Researcher: The target is a DUF3467 domain-containing protein from Methanospirillum, possibly just one domain of it: MATCTQGIFRYTFHVDPKPDSNFIQFLVNTKMATTYTIGPLTFFRVDTSSSLSIQGMVHDPDIIISTRFSVEDVKEFLSTLYSEYEDNINESGMDEPPGR

The starting binder is a nanobody, numbered sequentially along its chain: QVQLVESGGGSVQAGGSLRLSCAASGNVRSIDVMGWFRQAPGKEREGVAALWIGNGFTYYADSVKGRFTVSLDNAKNTVYLQMNSLKPEDTALYYCAAFELEPVGPRHYQVSNSYWGQGTQVTVSA

Structure prediction before any mutation:
Amino acid sequence: MATCTQGIFRYTFHVDPKPDSNFIQFLVNTKMATTYTIGPLTFFRVDTSSSLSIQGMVHDPDIIISTRFSVEDVKEFLSTLYSEYEDNINESGMDEPPGR
Amino acid sequence: QVQLVESGGGSVQAGGSLRLSCAASGNVRSIDVMGWFRQAPGKEREGVAALWIGNGFTYYADSVKGRFTVSLDNAKNTVYLQMNSLKPEDTALYYCAAFELEPVGPRHYQVSNSYWGQGTQVTVSA
């Protein structure tokens, strides 16, 4: 689902696997993610120099991407991001998420 | 140093709408997150919606996603909660809250101070 304000789109993407501690650590290490803890909830945010931001909450599969880019460009960005994440897991020997 | 005053509560039939307002005064520039919480009789207080002031990130509890919208009017230092498609289970005392965040590690933040309004009652009848 997307909304638009003055040429800035806010897309909501349902991602699988949902963000977990490994994914957040990958974003912290490789994309300079910032995290916020409010009670039992942990939120994360990435701001890129390409006028694209990612926002979400740990364990919530719905992430928000704000950008001037089209939905097709955002889908390509997400595909690339998850490919980078898979490569990071394989190279680092990082454990699989629980239940795998 | 931050005062929050809620308004807009009331009674409405199921399917109806209400808009809550929370006017902030005092040192409002210190606030990083504003949100809405609710507490029904005999239940624990729960988070409903939140908004990050600086970047516009919003959060909604699963039970209200698609029905409630949180927004900010910077000129009036006022946060709103638009509640649509109200259900009897939305009946509760609704509190506005404001949070200051502090760093506790590299790019990791947590609540350092919180401010609360006195609450406004919302009653939804069948």

What does the site look like?

Modeller: It is mostly strands. The target offers hydrophobic Y36, I38, L41 and F43, with charged R10, R45, D60 and D62 nearby. The binder's CDR3 pairs backbone to backbone with target T35 and T37, while CDR2 lies over the surface around target F43. Every structure and binding effect here is a prediction, as none of these binders has been made or tested.

Researcher: What does W52→F/Y59→K do in CDR2?

Modeller: It is predicted to strengthen binding and becomes the working design. Binder F52 still packs on target F43 but exchanges I38 for Y36. Binder K59 gives up tyrosine's contact with target L41, keeps F43 and M57, and adds G56, a salt bridge to D60 and a hydrogen bond to the D62 backbone. Lysine's long stem and charged tip plausibly suit a greasy patch with an acidic edge, though either mutation could be responsible.

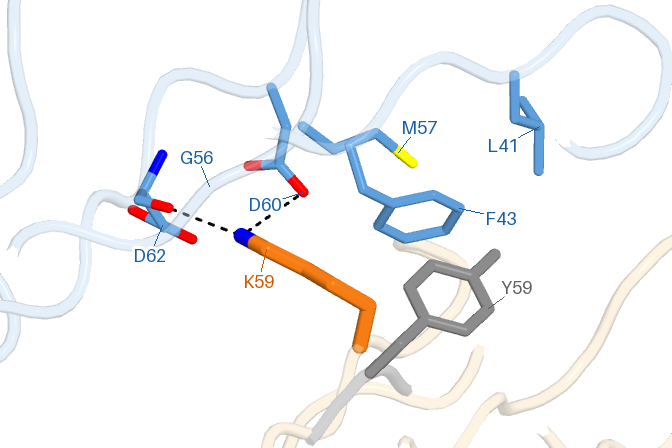
Y59→K among target L41, F43, M57, D60 and D62, with the old side chain gray, the new one orange and target residues blue. Throughout, dashed lines are the polar contacts of just the one model drawn; the text counts only contacts that most of the models share.

Researcher: And F57→Q, in the same loop?

Modeller: It scores far below the working design, and the mutant has no reliable pose. Binder F57 rests on target F43, Q55, G56 and I64. A polar amide probably cannot replace a flat, hydrophobic ring there.

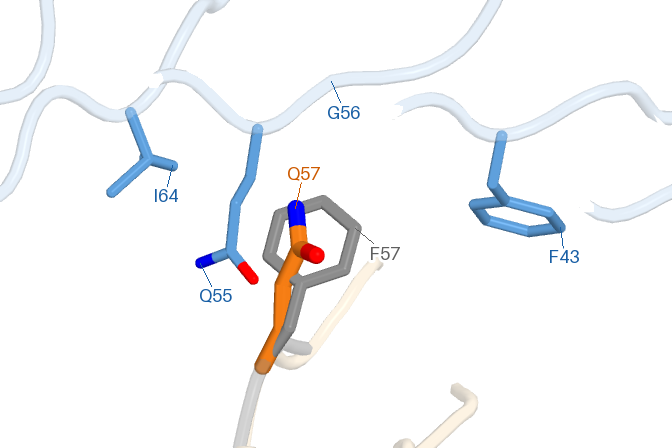
F57→Q laid onto the working design's pose, beside target F43, Q55, G56 and I64.

Researcher: How does Q110→T fare in CDR3?

Modeller: Predicted binding is stronger, so it is kept. Binder Q110 only grazes target T37, whereas threonine hydrogen-bonds to that residue's backbone. A short polar side chain may fit better beside the paired strands.

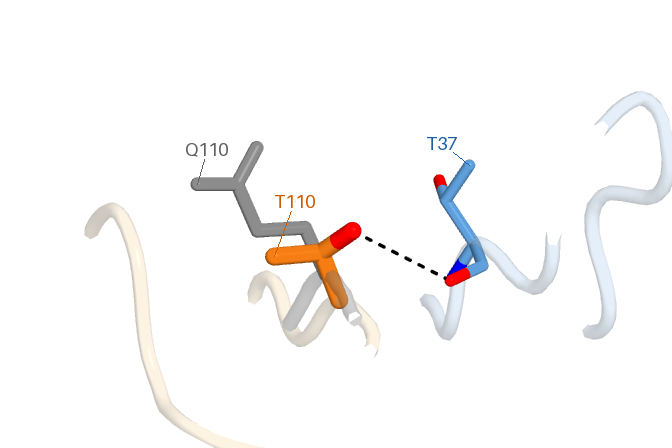
Q110→T beside target T37.

Researcher: What about F57→V?

Modeller: The modelled interaction gets much weaker, with no dependable placement for the binder. Valine is hydrophobic but probably too small to cover target F43, Q55, G56 and I64 as the ring does. Hydrophobicity alone seems insufficient, and F57 stays.

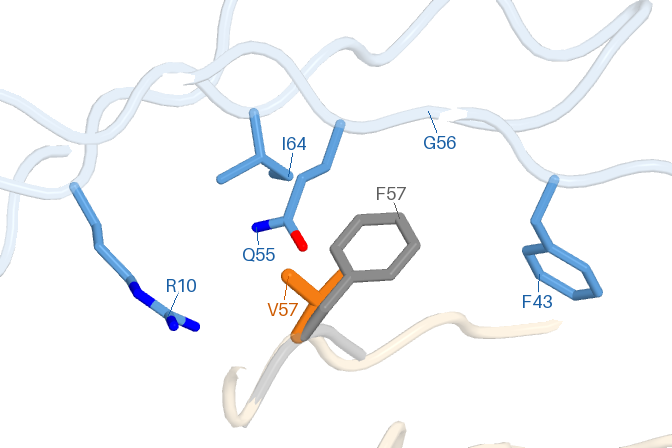
F57→V laid onto the working design's pose, near target F43, Q55, G56 and I64.

Researcher: What comes of H108→R/T110→Q in CDR3?

Modeller: This mutant scores below the working design and is dropped. Binder H108 hydrogen-bonds to target T35, which arginine hardly reaches, and restoring Q110 removes the bond to the target's T37 backbone. That reversal could explain the decline by itself, so arginine's share is uncertain.

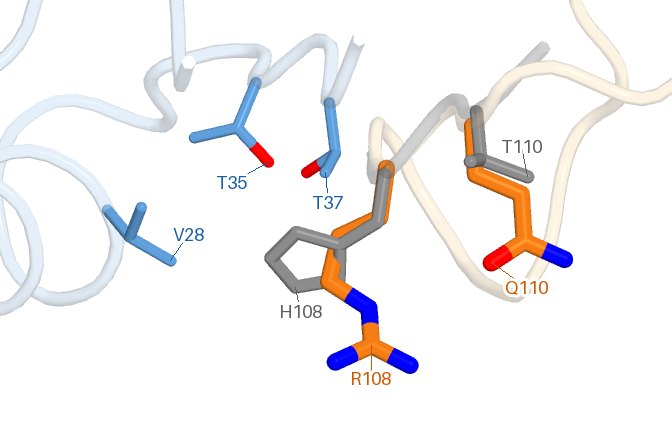
H108→R/T110→Q near target T35 and T37.

Researcher: And F99→Y/L101→Q, earlier in that loop?

Modeller: Predicted binding is far weaker, and no trustworthy pose emerges. In the working design, binder F99 packs on target I38, and L101 on both Y36 and I38. Each mutation adds a polar group to this hydrophobic cluster, which is likely costly, but their effects cannot be separated.

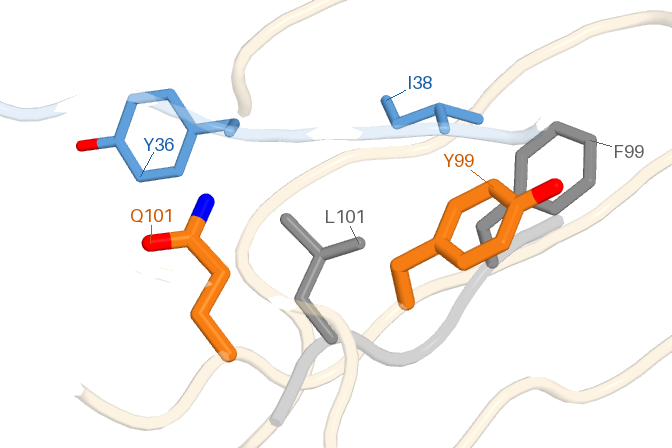
F99→Y/L101→Q by target Y36 and I38.

Researcher: What happens with R107→G in CDR3?

Modeller: It is predicted to weaken binding greatly, leaving the pose unresolved. Binder R107 packs along target M32, A33 and T34, hydrogen-bonds to all three, and pairs its backbone with T35. Glycine removes the side chain and may also loosen the backbone needed for that pairing.

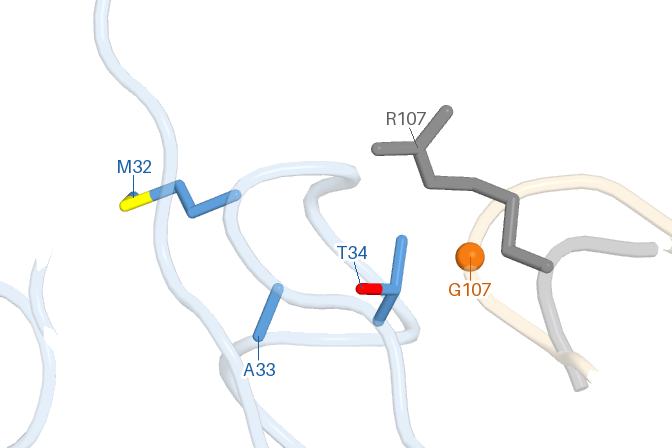
R107→G next to target M32, A33 and T34.

Researcher: How about A50→V in CDR2?

Modeller: The mutant scores above the working design and replaces it. Binder A50 has no consistent contact, while valine reaches target F43. The extra methyl groups probably fill a gap beside the ring, enough to outweigh a lost backbone hydrogen bond between binder V111 and target T37.

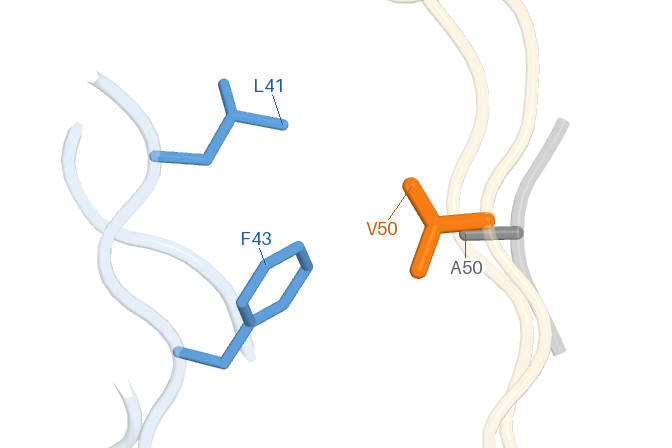
A50→V near target L41 and F43.

Researcher: What does N55→D/V104→T do, with one mutation in CDR2 and one in CDR3?

Modeller: The modelled interaction gets stronger, and both are carried forward. Binder D55 keeps asparagine's hydrogen bonds to target R10 and Q55 and adds a salt bridge to R45. Binder position 104 makes no lasting contact with either side chain. The new charge pair is the likelier cause, although this mutant does not isolate it.

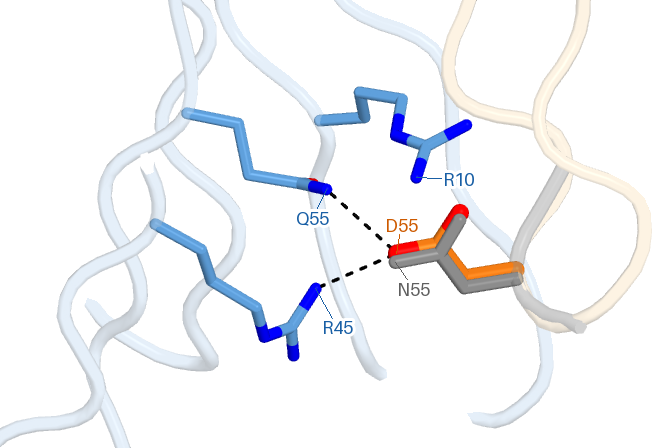
N55→D among target R10, R45 and Q55.

Researcher: And Y109→W in CDR3?

Modeller: Predicted binding is about the same, so tyrosine stays. Binder W109 preserves the backbone pairing with target T35 and T37 and the packing on Y36, but no longer touches T34. Either ring seems to serve, and the larger one brings no evident gain.

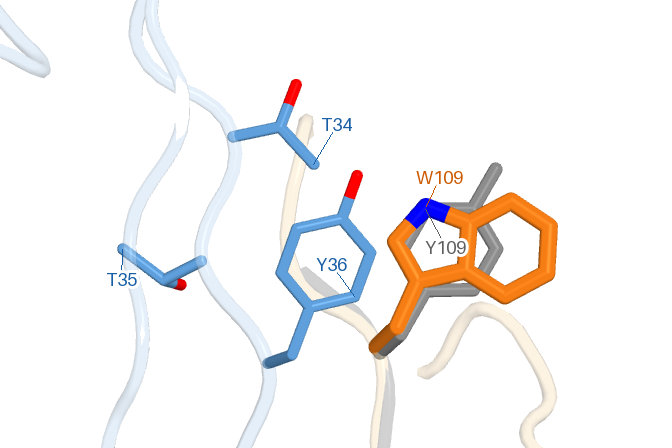
Y109→W alongside target T34, T35 and Y36.

Researcher: What about R107→F?

Modeller: It scores below the working design. Binder F107 still packs on target M32 and pairs with T35, but loses packing on A33 and T34 and the hydrogen bond to the M32 backbone. A ring seems able to hold the pose, but it lacks arginine's hydrogen-bond donors.

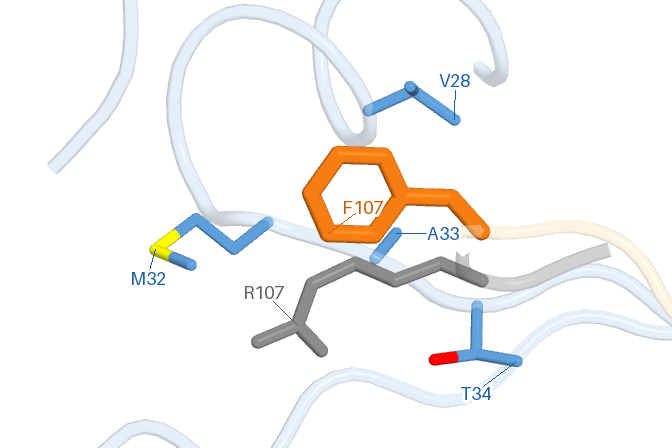
R107→F near target M32, A33 and T34.

Researcher: How does T110→S compare?

Modeller: The modelled interaction is essentially unchanged, and T110 is retained. In the current working design, binder T110 only brushes target T37, as does serine, so the earlier hydrogen bond is not a constant feature. Binder L101 loses its packing on target I38, and binder R107 its packing on T34, at no apparent cost.

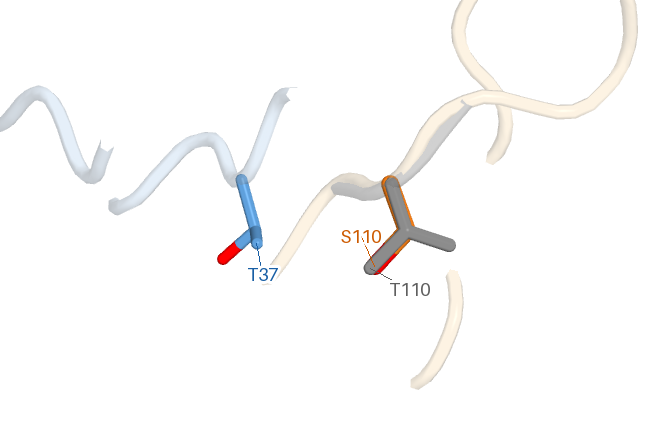
T110→S beside target T37.

Researcher: And R107→L?

Modeller: This is predicted to weaken binding, so arginine remains. Binder L107 packs on target M32 and A33 and pairs with T35, but misses T34 and, like phenylalanine, makes no hydrogen bond to the M32 backbone. Together, the mutants here suggest that bulk supports the pose and a polar tip adds to it.

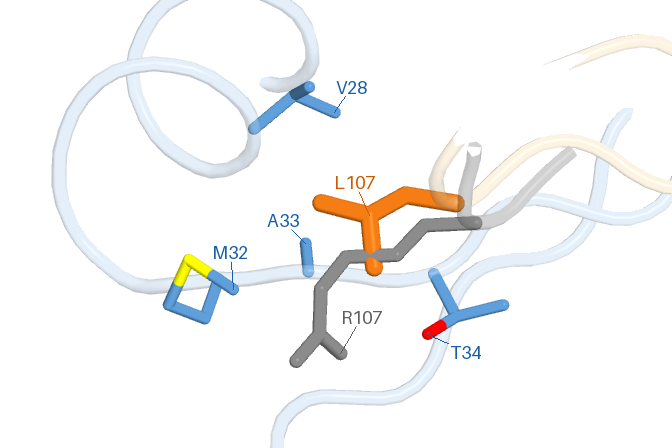
R107→L near target M32, A33 and T34.

Researcher: What does D55→T do?

Modeller: Predicted binding is weaker, and aspartate stays. Binder T55 keeps the hydrogen bonds to target R10 and Q55, but only packs against R45, with no salt bridge. This single mutation supports the idea that the negative charge matters.

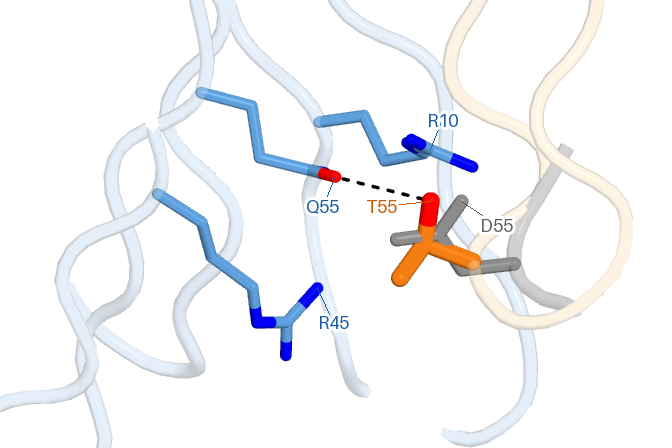
D55→T among target R10, R45 and Q55.

Researcher: And the pair F52→L/D55→T?

Modeller: It scores far below the working design. Binder T55 again lacks the salt bridge and now also loses the bond to target R10. Binder L52 keeps target F43 but leaves Y36, and binder K59 slips off F43 and G56. The fall exceeds that of D55→T alone, suggesting that losing the ring at 52 carries its own cost.

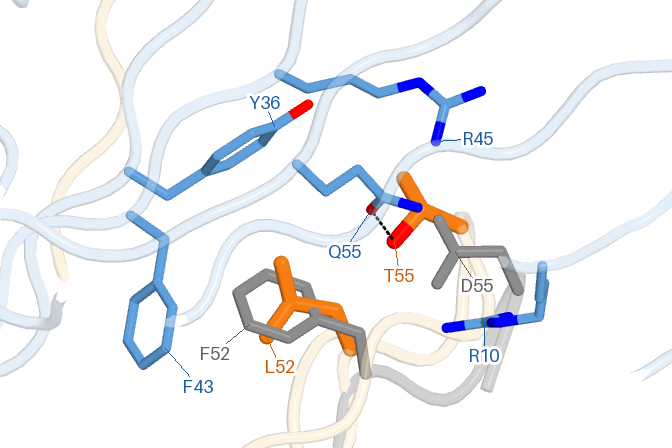
F52→L/D55→T with target R10, Y36, F43, R45 and Q55.

Researcher: What about F52→L/D55→E?

Modeller: The modelled interaction gets far weaker, so neither is adopted. Binder E55 keeps the salt bridge to target R45 but trades the bonds to R10 and Q55 for one to Y36. Binder L52 touches both Y36 and F43 here, so a missing Y36 contact cannot explain both leucine mutants. Leucine may pack less well than a ring, and glutamate may be too long, but this pair cannot apportion the loss.

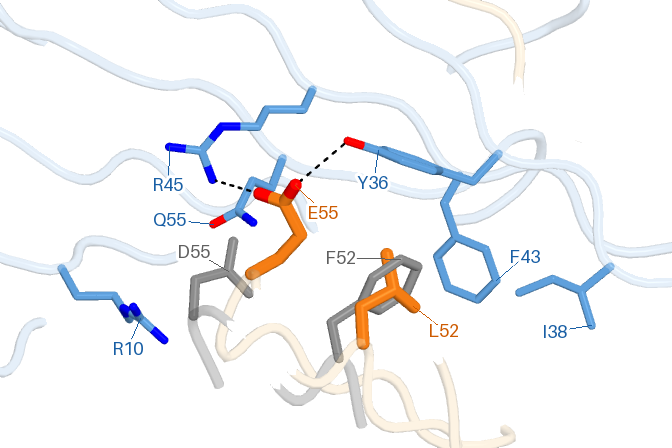
F52→L/D55→E with target R10, Y36, F43, R45 and Q55.

Researcher: Which design comes out best overall?

Modeller: The one carrying A50→V/W52→F/N55→D/Y59→K/V104→T/Q110→T. It scores far above the start, with a confidently predicted interface.

Its sequence is: QVQLVESGGGSVQAGGSLRLSCAASGNVRSIDVMGWFRQAPGKEREGVAVLFIGDGFTKYADSVKGRFTVSLDNAKNTVYLQMNSLKPEDTALYYCAAFELEPTGPRHYTVSNSYWGQGTQVTVSA

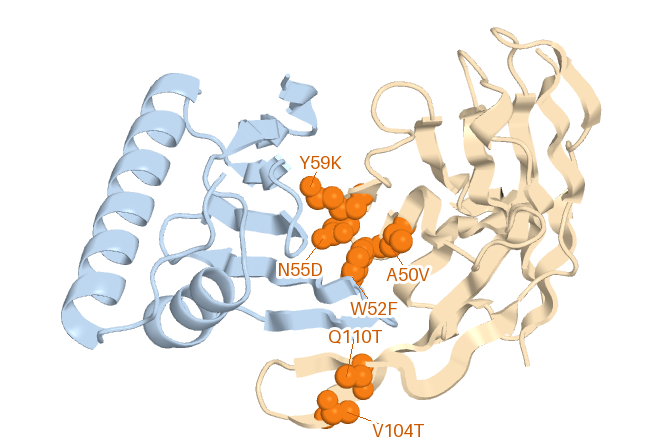
The whole final complex, with the target pale blue, the binder pale orange and side chains that differ from the start as orange spheres.

Researcher: What does this target want from a binder?

Modeller: The predictions favor hydrophobic cover across the strands. Around target F43, that means valine at binder 50 and phenylalanine at 52 and 57. Around target Y36 and I38, it means nonpolar side chains such as the binder's V33, F99, L101 and V111.

At the edges they favor complementary charge: binder D55 facing target R45, and binder K59 and framework K65 facing the acidic loop at target D60 and D62. Along the target's T35 to T37 strand, they favor backbone pairing from CDR3, with arginine at binder 107, an aromatic ring at 109 and a small hydroxyl side chain at 110. H108 is worth keeping, though the evidence is less direct.

They argue against shrinking binder F57 or making it polar, replacing R107 with glycine or a hydrophobic residue, and removing the charge at 55. Leucine at 52 and added polarity at 99 and 101 also look best avoided, although those appear only in double mutants.